Designing a minibinder for Clostridium WrbA

The target is the multimeric flavodoxin WrbA from Clostridium, possibly one domain of it: MKILLICDKDKRTIPSEVLKKDLLEFFSYKNFETKVIEAGRNSFKHCIGCFSCWIKTPGKCVLKDSMSEVNKSYINSDIVIYLTPIIFGQYSANIKTIIDRAQPYCLPFFKVINGVIKHPLRYEKNPKEIIVAYGDDVTKEEKSTFQDLIDNHGRNYRDVFYSLKIEDNKKILDDLKKII

The starting binder is: GRRAVELALRASRKALRGIAAGQPPARKTLQEMEDQLQYMLDWGRQQDDEEVVAEFEPHVKALRDYLRDQ

The predicted pose of the binder on its target:
Amino acid sequence: MKILLICDKDKRTIPSEVLKKDLLEFFSYKNFETKVIEAGRNSFKHCIGCFSCWIKTPGKCVLKDSMSEVNKSYINSDIVIYLTPIIFGQYSANIKTIIDRAQPYCLPFFKVINGVIKHPLRYEKNPKEIIVAYGDDVTKEEKSTFQDLIDNHGRNYRDVFYSLKIEDNKKILDDLKKII
Amino acid sequence: GRRAVELALRASRKALRGIAAGQPPARKTLQEMEDQLQYMLDWGRQQDDEEVVAEFEPHVKALRDYLRDQ
């Protein structure tokens, strides 16, 4: 089994660091092939919203940086885990950059799935996506905003877990071990 | 969405008031805020949302100017 763990390099909390360590120990115990990507403020160029990856260069972003290697790791993984802080009810800019630049994997046309307009995935098999969202001082409004983002935007297969305090981690680990 | 814009603007106004009062948030906190606000500003430009752009430009400039001068 191949695991891709995508982390925010710049914004971390004690619960998130403990959870990351425990996940990596579990993956090592299971002898999973694991890749960790640390996304920092200057690691990748932001998506410019040009849609060239749908029309001019299908399946490829026109921006030339290390993001192409991230995207290859993504499509070759069985499971992708985003370990992201919640910032103003959204992904961090570091994580959002990776998510937005995953557009090369989507078909150029929208479909309606379960009453929501969604982008069909370009490839027949895609990794299972899991979101672990964290933060020390996440308000109820911010958590609700983040949950709405997940419910109304992403792919049907995203599971979401919230590590808002250290006590949350045990249940998150138990649940993740059941679905991985 | 509009809720995330409002959350970001509230947080930025609080940080800028702290700077003006001589009680700035930590530099790392301000850098993370600037990065997030810049991303949202770029999103507003991509969507041709003139209101979002006008709301965020002065905040991003103020944070960037402070961080450059410190």

All structures and binding outcomes here are computed predictions, and none has been measured.

1. Q: What would you expect the binder changes R10F and M33R to do to binding strength?

A: Probably weaken it. In the starting design, R10 on helix 1 forms a salt bridge with target E141, and M33 on helix 2 lies against target F88. The variant has no reliable pose. Either removing a charge pair or putting a charge against that ring could be responsible. The starting design remains the template, the best design so far, on which each step builds.

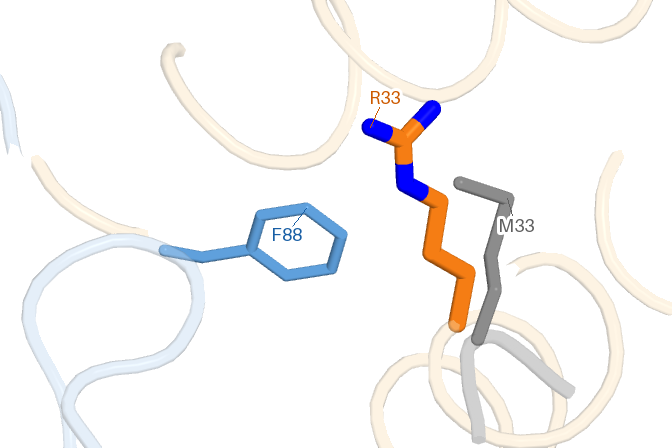
M33R near target F88, with the old side chain gray, the new one orange and target residues blue. Only one of the repeated predictions is pictured each time, with dashes for its possible hydrogen bonds; the text counts only contacts that most of the models share.

2. Q: Is R3D with Y39K an upgrade?

A: No, a predicted downgrade, with no dependable pose. Binder R3, on helix 1, pairs with target D148, which aspartate would likely repel. Binder Y39, on helix 2, rests against target H46, A93, K96 and T97 and hydrogen-bonds to D100. Lysine lacks its ring and brings positive charge near K96. Both changes are dropped.

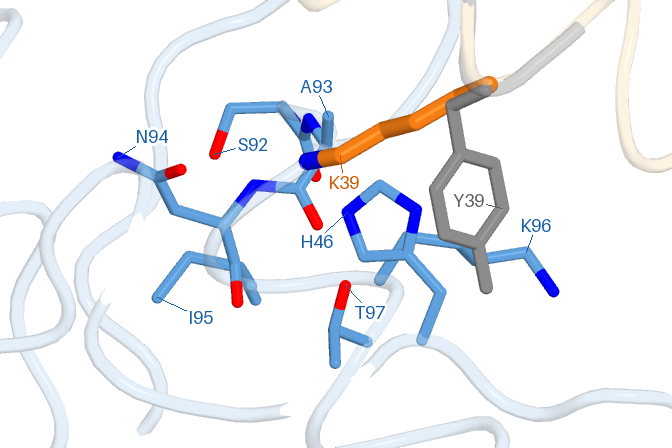
Y39K laid onto the earlier pose, near target H46, A93, K96 and T97.

3. Q: What happens to binding in the G1T, Q46A variant?

A: It likely stays put. The binder's first residue goes from grazing target Q90 to grazing T145. On helix 2, Q46 brushes target I48 and G49, while alanine brushes only I48. Such marginal contacts seem to matter little, and although binder D42 gains a hydrogen bond to target H46, the template stands.

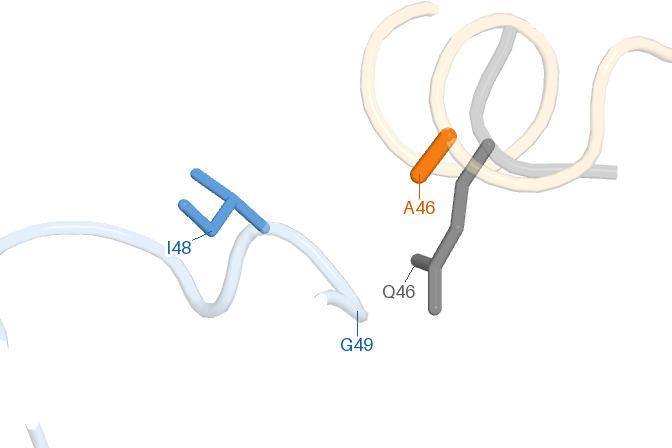
Q46A beside target I48 and G49.

4. Q: How does Q36D change affinity for the target?

A: Probably lowers it. Binder Q36, on helix 2, nestles among target I87, F88, S92 and A93 and hydrogen-bonds to the backbone of Y91 and A93. Aspartate is shorter, charged and unable to donate a hydrogen bond, which may explain why no convincing pose emerges. Q36 stays.

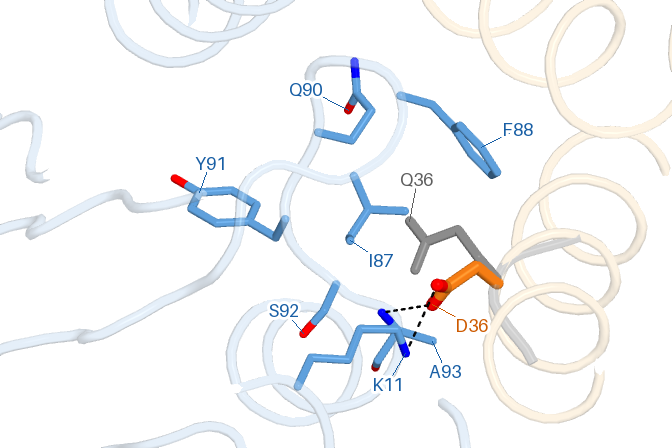
Q36D among target I87, F88, Y91, S92 and A93.

5. Q: Is the Q36Y variant predicted to bind the target more strongly?

A: No, it appears to bind more weakly, and its placement is uncertain. Tyrosine is probably too bulky to reproduce glutamine's bonds to the target backbone. Together with step 4, this suggests that the site needs both the length and the amide of Q36, which is retained.

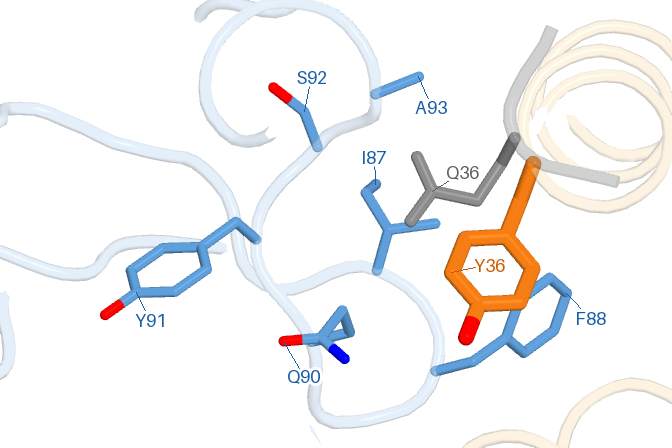
Q36Y among target I87, F88, Y91, S92 and A93.

6. Q: What would you expect L7Y with D35E to do to binding strength?

A: Probably weaken it. Binder L7, on helix 1, sits against target F88, E141 and E142, while D35, on helix 2, forms a salt bridge with target R41. Tyrosine adds a ring and a hydroxyl, and glutamate moves the charge farther out. Without a trustworthy pose, the contacts cannot show which change matters. Neither is kept.

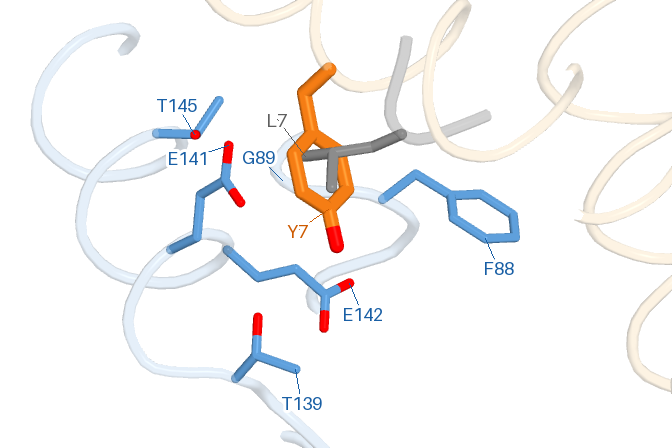
L7Y near target F88, E141 and E142.

7. Q: Is K28Y an upgrade?

A: Yes, a predicted upgrade. In the loop between the binder's helices, K28 hydrogen-bonds to the backbone of target D10. Tyrosine instead settles against target K11, I87 and F88 and hydrogen-bonds to E142 and the I86 backbone. Its ring seems to fill a partly nonpolar patch while its hydroxyl finds polar partners. Neighboring binder R27 also gains hydrogen bonds to target K11, D136 and D137. This variant becomes the template.

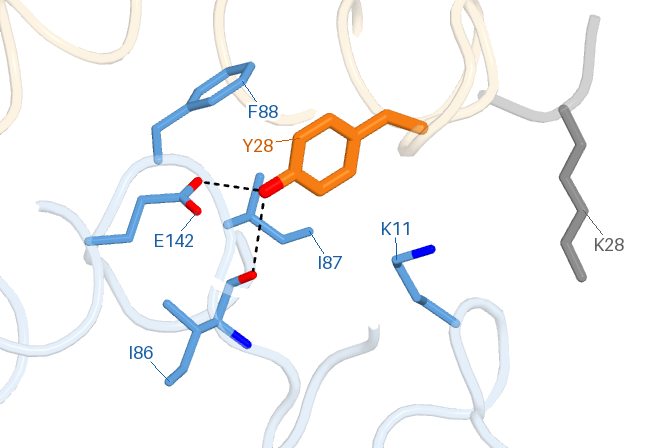
K28Y, with the old binder laid onto the new pose, near target K11, I86, I87, F88 and E142.

8. Q: What happens to binding in the R27A, Y39Q variant?

A: It likely goes down sharply, and no reliable pose remains. Alanine removes the loop arginine's salt bridge to target E142 and its bonds to the D136 and D137 backbone. Glutamine removes the ring that binder Y39 lays against target H46 and K96. Either loss could be costly, and the template keeps both residues.

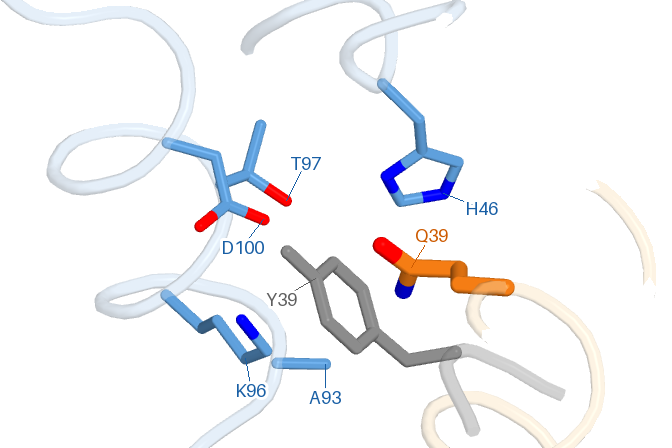
Y39Q near target H46, A93, K96, T97 and D100.

9. Q: How does D35A with Q36D change affinity for the target?

A: Probably lowers it greatly, leaving the pose unresolved. Alanine gives up the salt bridge to target R41, and aspartate lacks the amide that bonds to the target's Y91 and A93 backbone. Q36D is unfavorable alone in step 4, so the share of D35A is unclear. Both are discarded.

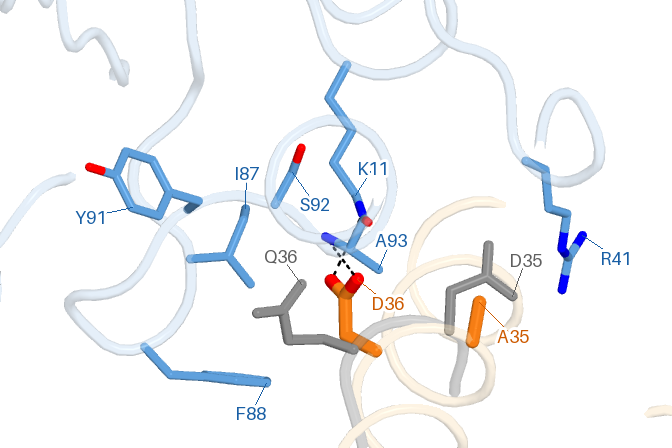
Q36D and D35A near target R41, F88, Y91 and A93.

10. Q: Is the R27K variant predicted to bind the target more strongly?

A: No, it appears comparable. Lysine preserves the loop's salt bridge to target E142 and its hydrogen bonds to K11 and D137, though it loses the bond to D136 and the packing against D137. A long, positive side chain seems sufficient here. The template retains R27.

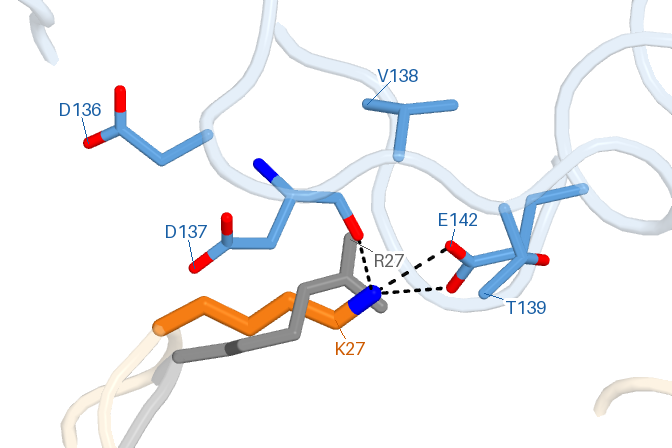
R27K beside target D136, D137, V138 and E142.

11. Q: What would you expect M40L to do to binding strength?

A: Probably weaken it severely. Binder M40, on helix 2, leans on target Q90, and the leucine variant cannot be placed with confidence. That modest contact does not explain so large a drop, though branched leucine may fit poorly where flexible methionine can bend. M40 stays.

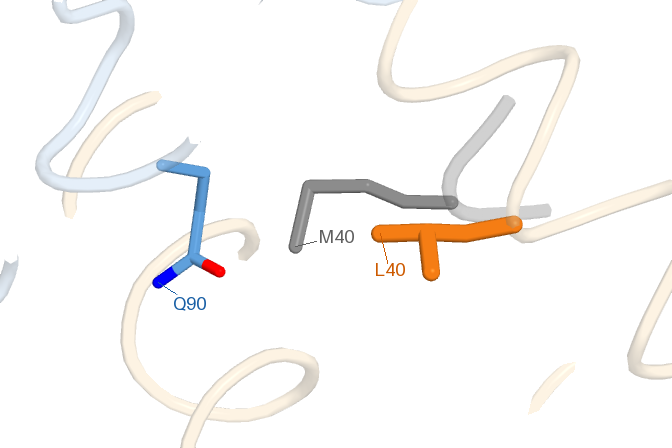
M40L beside target Q90.

12. Q: Is M33S an upgrade?

A: No, a large predicted downgrade, with no clear pose. Small, polar serine probably cannot cover target F88 as binder M33 does. With the arginine variant of step 1, this suggests a need for nonpolar bulk, so methionine remains.

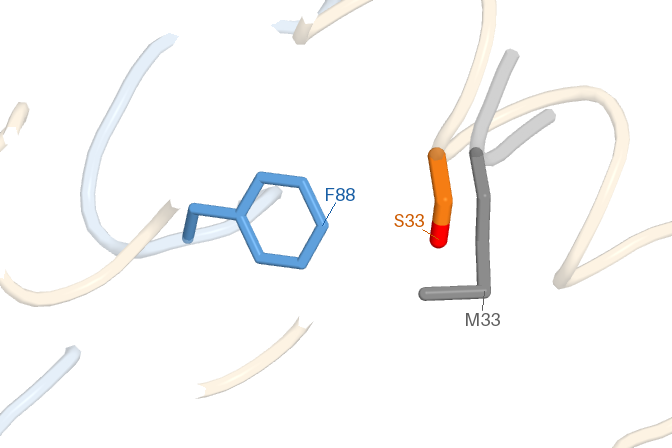
M33S beside target F88.

13. Q: What happens to binding in the E32Q variant?

A: It likely falls steeply, and the pose becomes uncertain. Binder E32, on helix 2, lies along target K11 and forms a salt bridge with it. Glutamine has nearly the same shape but is neutral, which points to the charge as the important feature. E32 is retained.

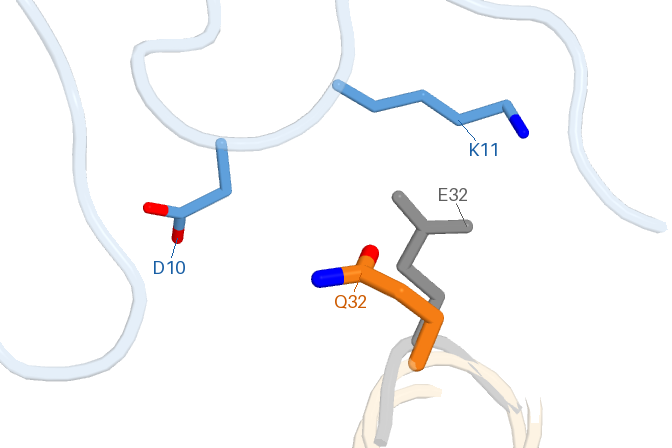
E32Q near target D10 and K11.

14. Q: How does Y28N with D35L change affinity for the target?

A: Probably lowers it. Short asparagine makes no lasting contact where binder Y28 meets target K11, I87 and F88, and binder R27 loses its hydrogen bonds to target K11, D136 and D137. Leucine touches target R41 and A93 but cannot form a salt bridge. Binder E34 now pairs with R41 instead, and E32 reaches target I87, apparently without making up the losses. The template is unchanged.

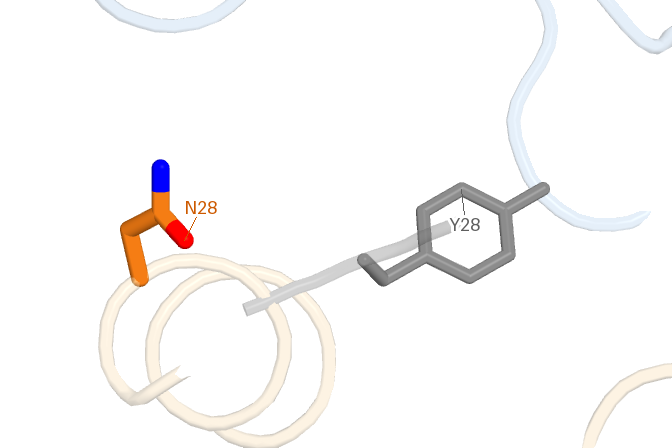
Y28N, with the old binder laid onto the new pose and no target residues drawn.

15. Q: Is the A4P, L7F variant predicted to bind the target more strongly?

A: Yes, it appears to bind much more strongly. Where binder A4 rests on target Q90, P4 hydrogen-bonds to Q90 through its backbone and presses against T145 and L149. Proline is often tolerated in a helix's first turn, as here. Binder F7 keeps leucine's contacts with target F88, E141, E142 and T145 and adds G89. Helix 1 seems to reseat, with binder S12 and A15 meeting target F88 as A8 leaves it. Fuller nonpolar packing may explain the gain, but neither change can be credited alone. Both enter the template.

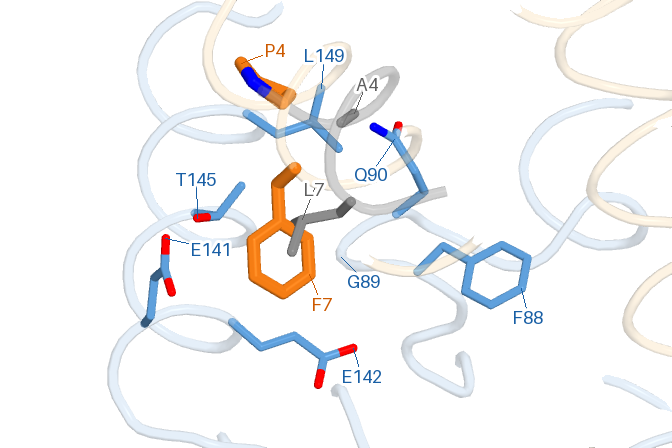
A4P and L7F near target F88, G89, Q90, T145 and L149.

16. Q: What would you expect D35R to do to binding strength?

A: Probably weaken it greatly, with no credible pose. Arginine replaces the acidic partner of target R41 with a like charge, so repulsion is the likely cause. D35 stays.

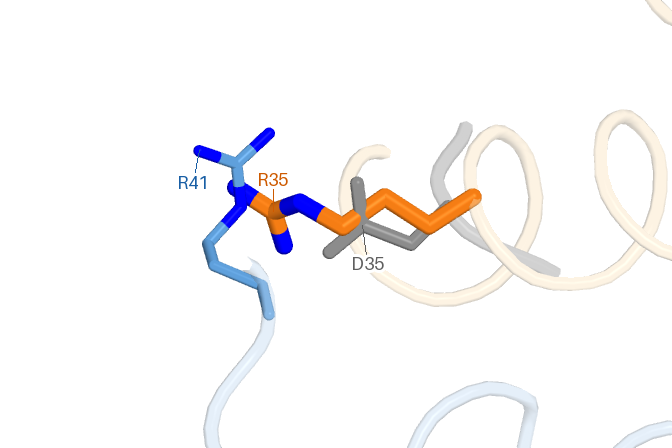
D35R laid onto the earlier pose, beside target R41.

The best design overall comes from step 15. It carries A4P, L7F and K28Y, has a confidently modelled interface, and is predicted to bind far better than the start.

Its sequence is: GRRPVEFALRASRKALRGIAAGQPPARYTLQEMEDQLQYMLDWGRQQDDEEVVAEFEPHVKALRDYLRDQ

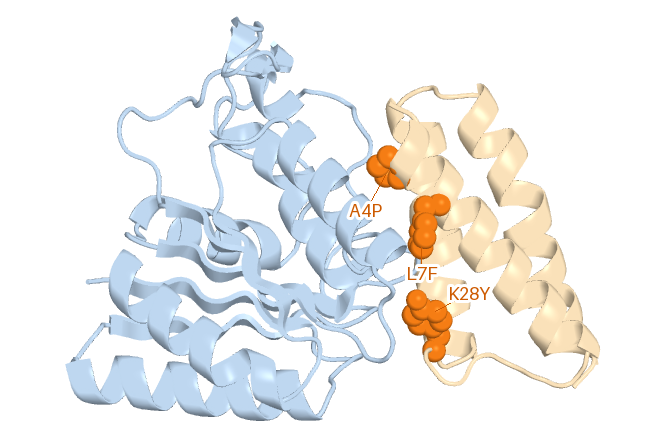
The final complex, with the target pale blue, the binder pale orange and side chains that differ from the start as orange spheres.

The predictions favor surrounding target F88 with nonpolar and aromatic side chains: binder M33, Y28 and F7, the last accompanied by P4 against target T145 and L149. They also favor binder Q36 for bonding to the target backbone and M40 against target Q90. Charges do best when complementary, with binder E32 facing target K11, D35 facing R41, and arginine or lysine at 27 facing E142. Binder R3, R10 and Y39 look worth keeping, though they are only changed alongside other residues. The predictions disfavor shrinking or enlarging Q36, making position 33 small and polar, placing leucine at 40, neutralizing E32 and reversing the charge of D35.